User: What surface does this minibinder cover on its target, a CHC2-type zinc finger protein from Rhodanobacteraceae?

Target sequence: MRGPSGIDVEVSAPVRCATPLDVVLCRLVGARPSANGWRADCPVGHSSRGSLSICERDDGAVMLHCFAGCSAADVVASAGLTLANLFPSRPRNDSPEDRRAARAAFRSAAWGAALGVLAMESTVIEIAAETIARGEPMTPDDMGRVHLATNRIRDAREVLHGR

Starting binder: MKEEAMDLIRNGGYVNGSEELFNFSDDEVLEILENAEILEDIPFVGRDANGDLFPYFKLTVRYEGKEYLIEIFAVEQ

Model: It covers several helices and a neighboring patch of strands and loops. All structures and outcomes here are predictions, with no binding measurements behind them.

User: What do the binder mutations S18T and E76V do?

Model: They are computed to be neutral, so the starting design remains the current lead. In the binder's loops, T18 sits closer against target H65, and valine meets target F106 as glutamate did, suggesting that contact needs no charge.

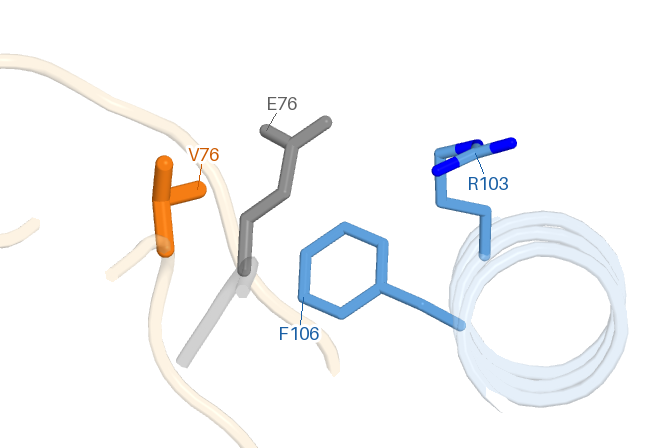
E76V beside target R103 and F106, with the old side chain gray, the new one orange and target residues blue. The close-ups each come from a single predicted structure, whose polar contacts are dashed; the discussion ignores those that don't recur across predictions.

User: How about E19D, A49N and L53E?

Model: This candidate is predicted to bind far worse, with no reliable placement. Binder L53, on the third strand, lay against target D155, E158 and V159, where glutamate could be repelled. Shortening E19 might also break its hydrogen bond to target S53.

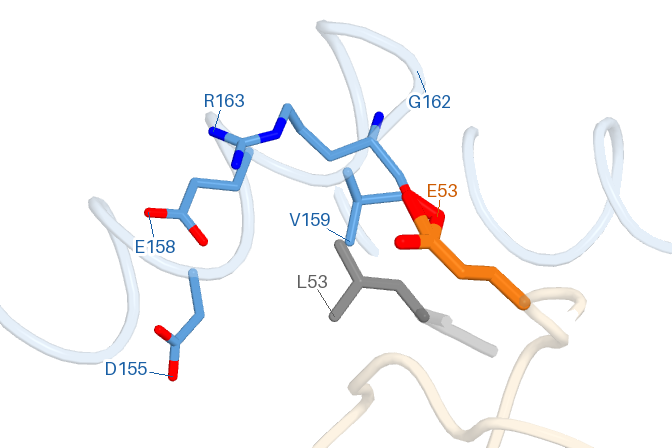
L53E with target D155, E158 and V159.

User: And L21R, E71H and Q77Y?

Model: The set is computed to be unfavorable. Binder positions 21 and 71 lose their faint contacts. The terminal tyrosine lies against target R90 and R92, trading a hydrogen bond to R92 for one to the R90 backbone, while binder E19 loses its bond to target S53.

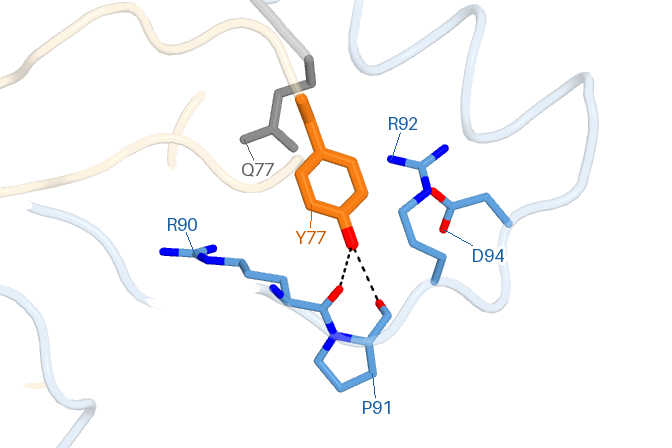
Q77Y near target R90 and R92.

User: What happens with D7Q and V45A?

Model: The pair is predicted to bind much more weakly. Binder D7 was peripheral, but V45, on the second strand, nestled among target A113, A114, D155, A156 and V159. Alanine only grazes V159, probably leaving that pocket underfilled.

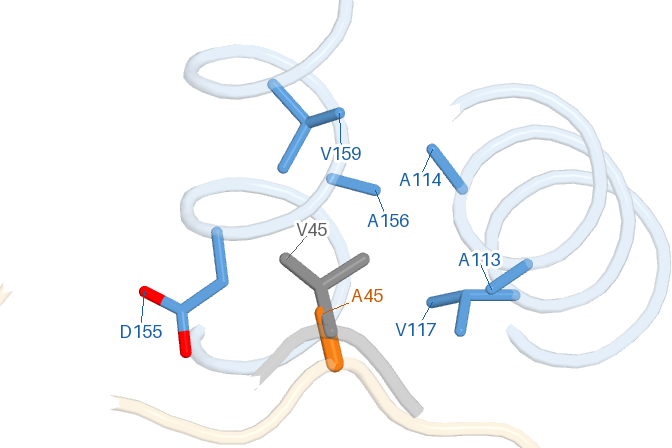
V45A among target A113, A114 and V159.

User: What about G12N, R47V and D48E?

Model: They are computed to be strongly unfavorable, leaving the binder's position uncertain. Only binder R47 had steady contacts, salt bridges to target D155 and E158 that valine cannot make.

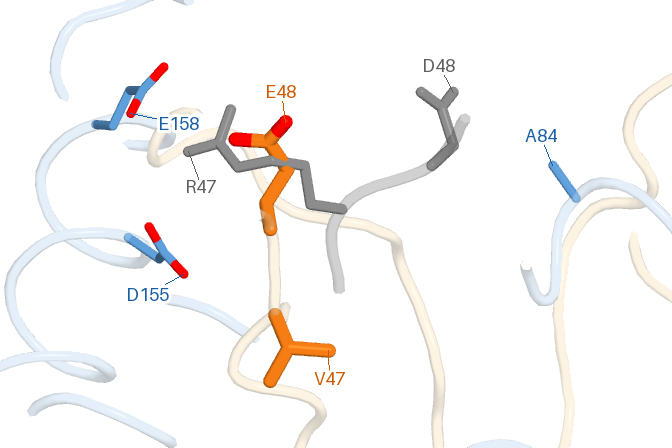
R47V and D48E, overlaid on the earlier design's pose, near target A84, D155 and E158.

User: How do G17A, V45W and L53I fare?

Model: The candidate is predicted to bind far worse. Binder position 17 stays marginal, tryptophan reaches target V117 but leaves V159, and isoleucine loses target E158. Binder I42 and F57 also lose contacts, so the bulky ring may push the sheet away.

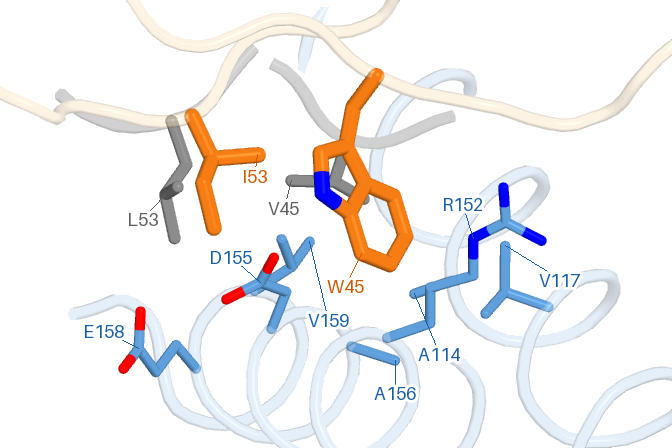
V45W and L53I with target V117, D155, E158 and V159.

User: What comes of F22W and V75F?

Model: This pair is predicted to bind more tightly and becomes the current lead. Binder W22 covers the same target strands as phenylalanine, at S53 to C55 and M63 to H65. Binder F75 settles against target L83 and A84, where valine made little contact. Either larger loop residue could help by burying more surface.

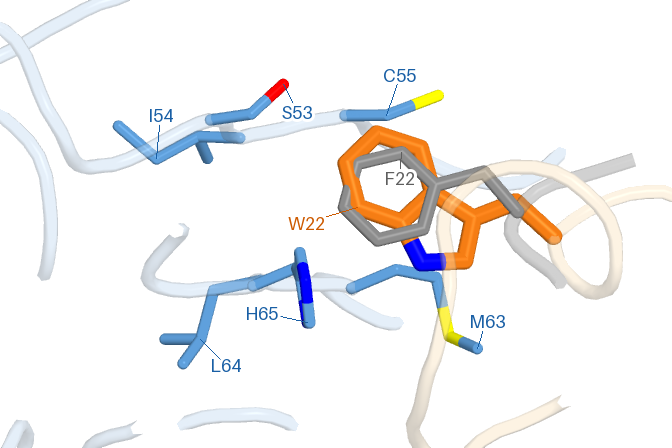
F22W against target S53 to C55 and M63 to H65.

User: And Y14F, N16R and W22R?

Model: Together they are computed to be unfavorable. Binder F14 keeps target F87 and adds R90, but R16 loses the hydrogen bond to the target's L64 backbone. Binder R22 largely leaves the strand patch, which seems to suit an aromatic ring.

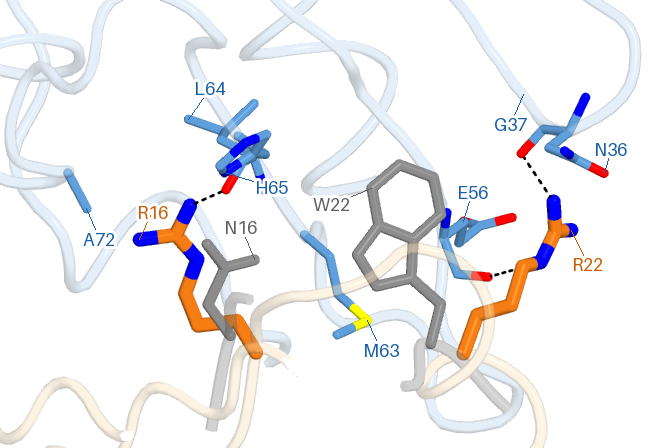
W22R and N16R around target N36, M63 and L64.

User: What do F44H and R47V do?

Model: They are predicted to make binding much weaker. On the binder's second strand, histidine only brushes target R152, where phenylalanine rested, and the salt bridges to target D155 and E158 disappear. Both losses may matter.

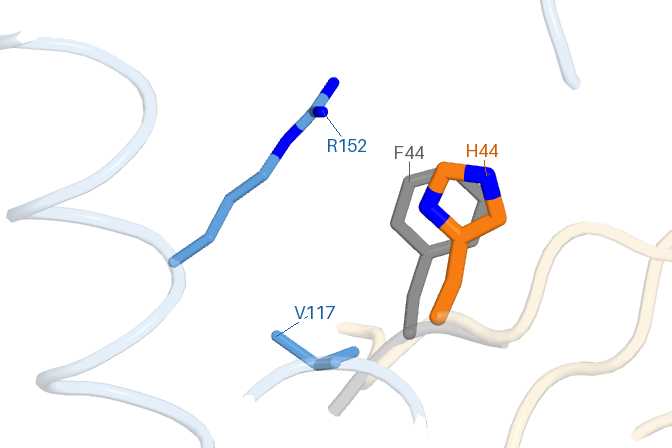
F44H beside target V117 and R152.

User: How about Y14I and F54M?

Model: This candidate is predicted to bind far worse. Both strand positions keep their partners, target F87 and L83 respectively, and binder E19 loosens against target S53. These contacts do little to explain so large a drop.

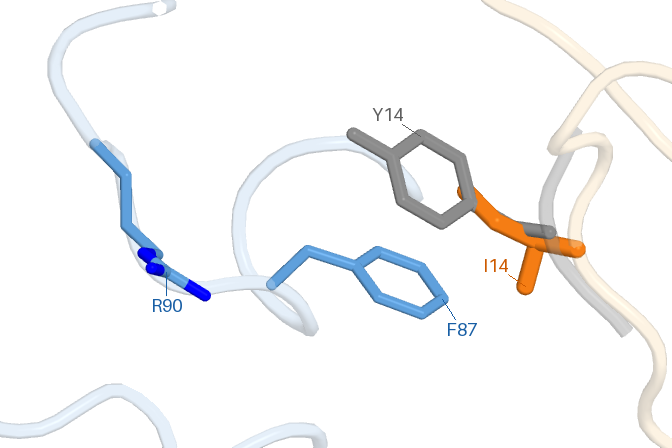
Y14I near target F87 and R90.

User: What about L8V, V45W and E71I?

Model: The combination is computed to be very unfavorable, with no dependable binding arrangement. Tryptophan may crowd the pocket that binder V45 fills. Valine also shortens binder L8's reach toward target A109, and isoleucine cannot replace E71's side-chain hydrogen bonding near target A72.

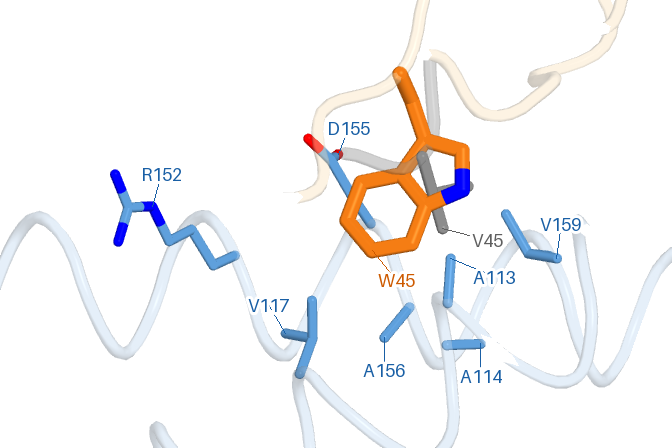
V45W among target A113, V117 and V159.

User: And L8F with Y14R?

Model: The pair is predicted to bind much more weakly. On the binder's first helix, F8 spreads from target A109 to A105 and F106, while R14 keeps target F87 but approaches the like-charged R90. Binder W22 slips off target L64 and H65. Crowding or repulsion could be responsible.

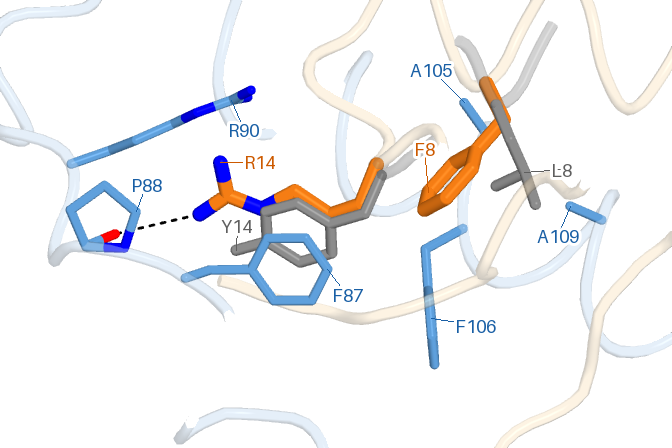
L8F and Y14R with target F87, R90, F106 and A109.

User: What happens with E4L, Y14K and E76P?

Model: This candidate is predicted to bind better and becomes the current lead. Binder L4 shifts from target A109 to S108 and G112, whose small side chains may leave room for a nonpolar partner. Binder K14 and P76 keep target F87 and F106, respectively, and W22 and K58 gain hydrogen bonds involving backbone atoms. No mutation can be credited alone, but positive charge at binder position 14 is evidently tolerable.

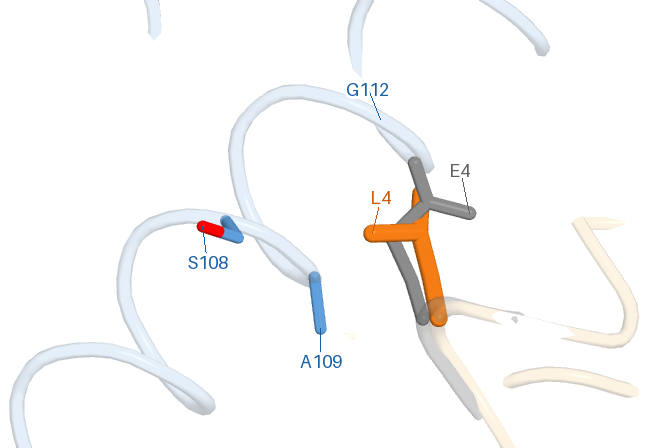
E4L beside target S108, A109 and G112.

User: How do A49E and L69V fare?

Model: They are computed to make little difference, so the current lead stays. Binder loop position 49 still skims target T82, and strand position 69 loses a faint touch on target H65. Both appear peripheral.

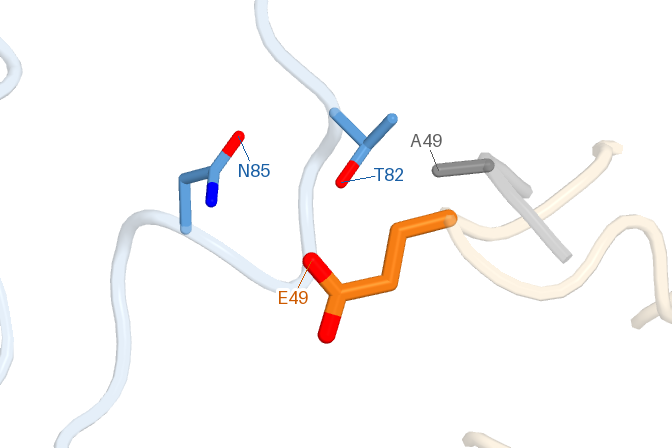
A49E near target T82 and N85.

User: What about M1S, D7W and L53K?

Model: The set is predicted to bind far worse, and its placement is unreliable. Binder M1 touched target G112, and D7 was marginal. Lysine might seem suited to target D155 and E158, but it removes leucine's nonpolar contact with V159, which may matter more than charge.

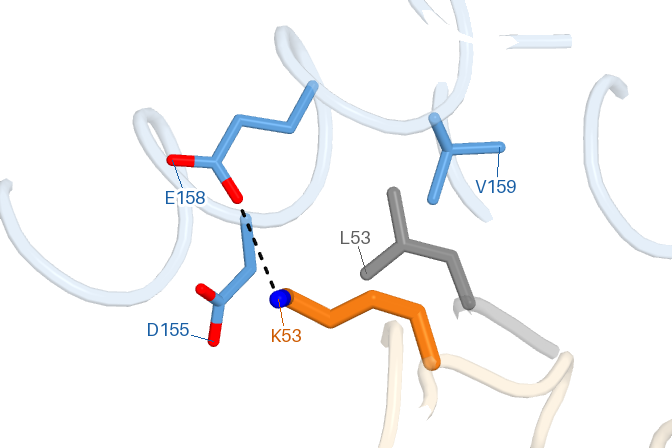
L53K with target D155, E158 and V159.

User: And N11H with K58R?

Model: Predicted binding is about the same, and neither mutation is kept. Binder H11 adds target A102, while R58 retains the hydrogen bond to the target's G69 backbone and adds S71. Small contact losses at binder L8 and W22 may offset this.

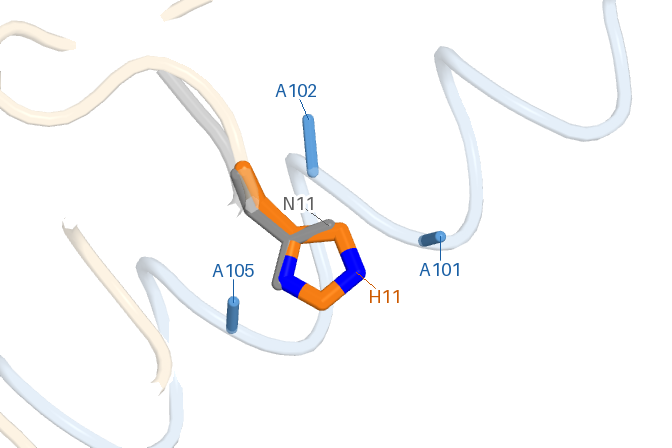
N11H near target A101, A102 and A105.

User: What do L4Y, N16H and Y56H do?

Model: They are computed to be unfavorable. Binder Y4 adds target A109, and H16 keeps the bond to target L64. However, the smaller H56 on the third strand loses target S71 and A73 and barely reaches L83, while binder E19 loses target S53 and F67.

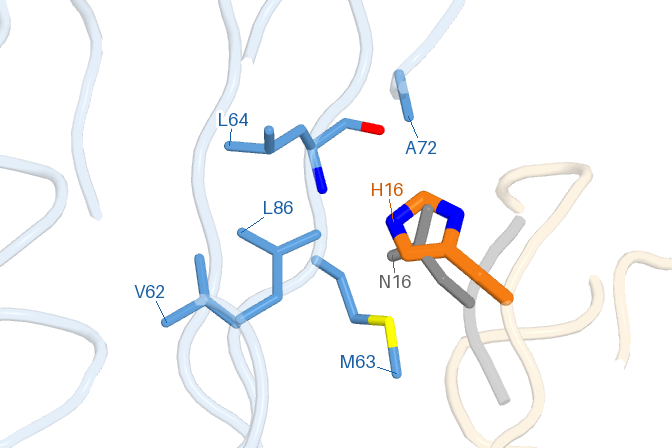
N16H beside target M63 and L64.

User: How about N11L, F44D and F54Q?

Model: This candidate is predicted to bind much more weakly, with no trustworthy placement. Binder N11 touched target A101 and A105, F44 lay on target R152, and F54 met target L83 and F106. Replacing both rings with polar groups probably sacrifices important packing.

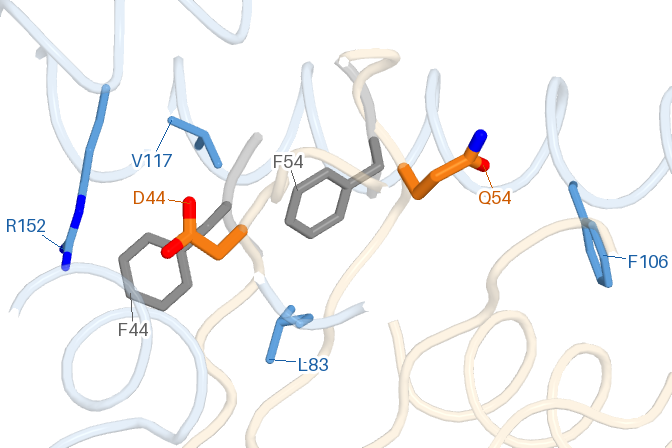
F44D and F54Q with target L83, F106, V117 and R152.

User: Which design is best overall, and what does this target want?

Model: The best carries E4L, Y14K, F22W, V75F and E76P. It is predicted to bind better than the start, with a confidently modelled interface.

Final binder: MKELAMDLIRNGGKVNGSEELWNFSDDEVLEILENAEILEDIPFVGRDANGDLFPYFKLTVRYEGKEYLIEIFAFPQ

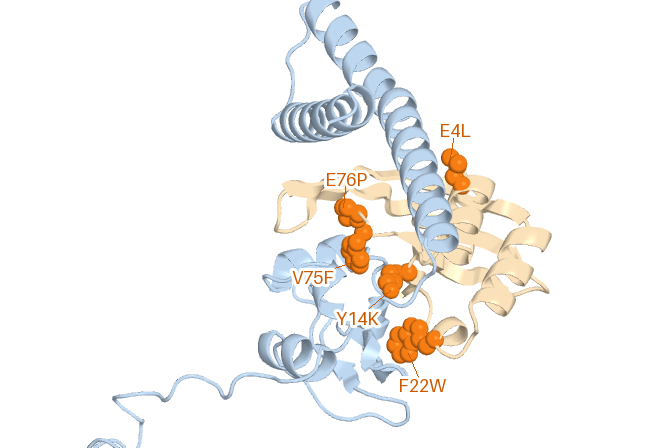
The final complex, target pale blue and binder pale orange, with side chains that differ from the start as orange spheres.

Because mutations came in groups, individual preferences are inferences. Against the target's helices, the predictions favor a compact nonpolar binder V45 beside target A113, A114 and V159, binder L53 on V159, and binder R47 pairing with target D155 and E158. Leucines at binder positions 4 and 8 suit the small residues around target A109.

They also favor aromatic binder residues: W22 on the target's strands, F44 on target R152, and F54, Y56, F73 and F75 around target L83. Hydrogen bonds from binder N16 and E19 to target L64 and S53 complete the strand patch.

The predictions argue against alanine or tryptophan at binder position 45, either charge at 53, losing R47, and replacing the aromatic residues at 22, 44, 54 or 56 with more polar ones.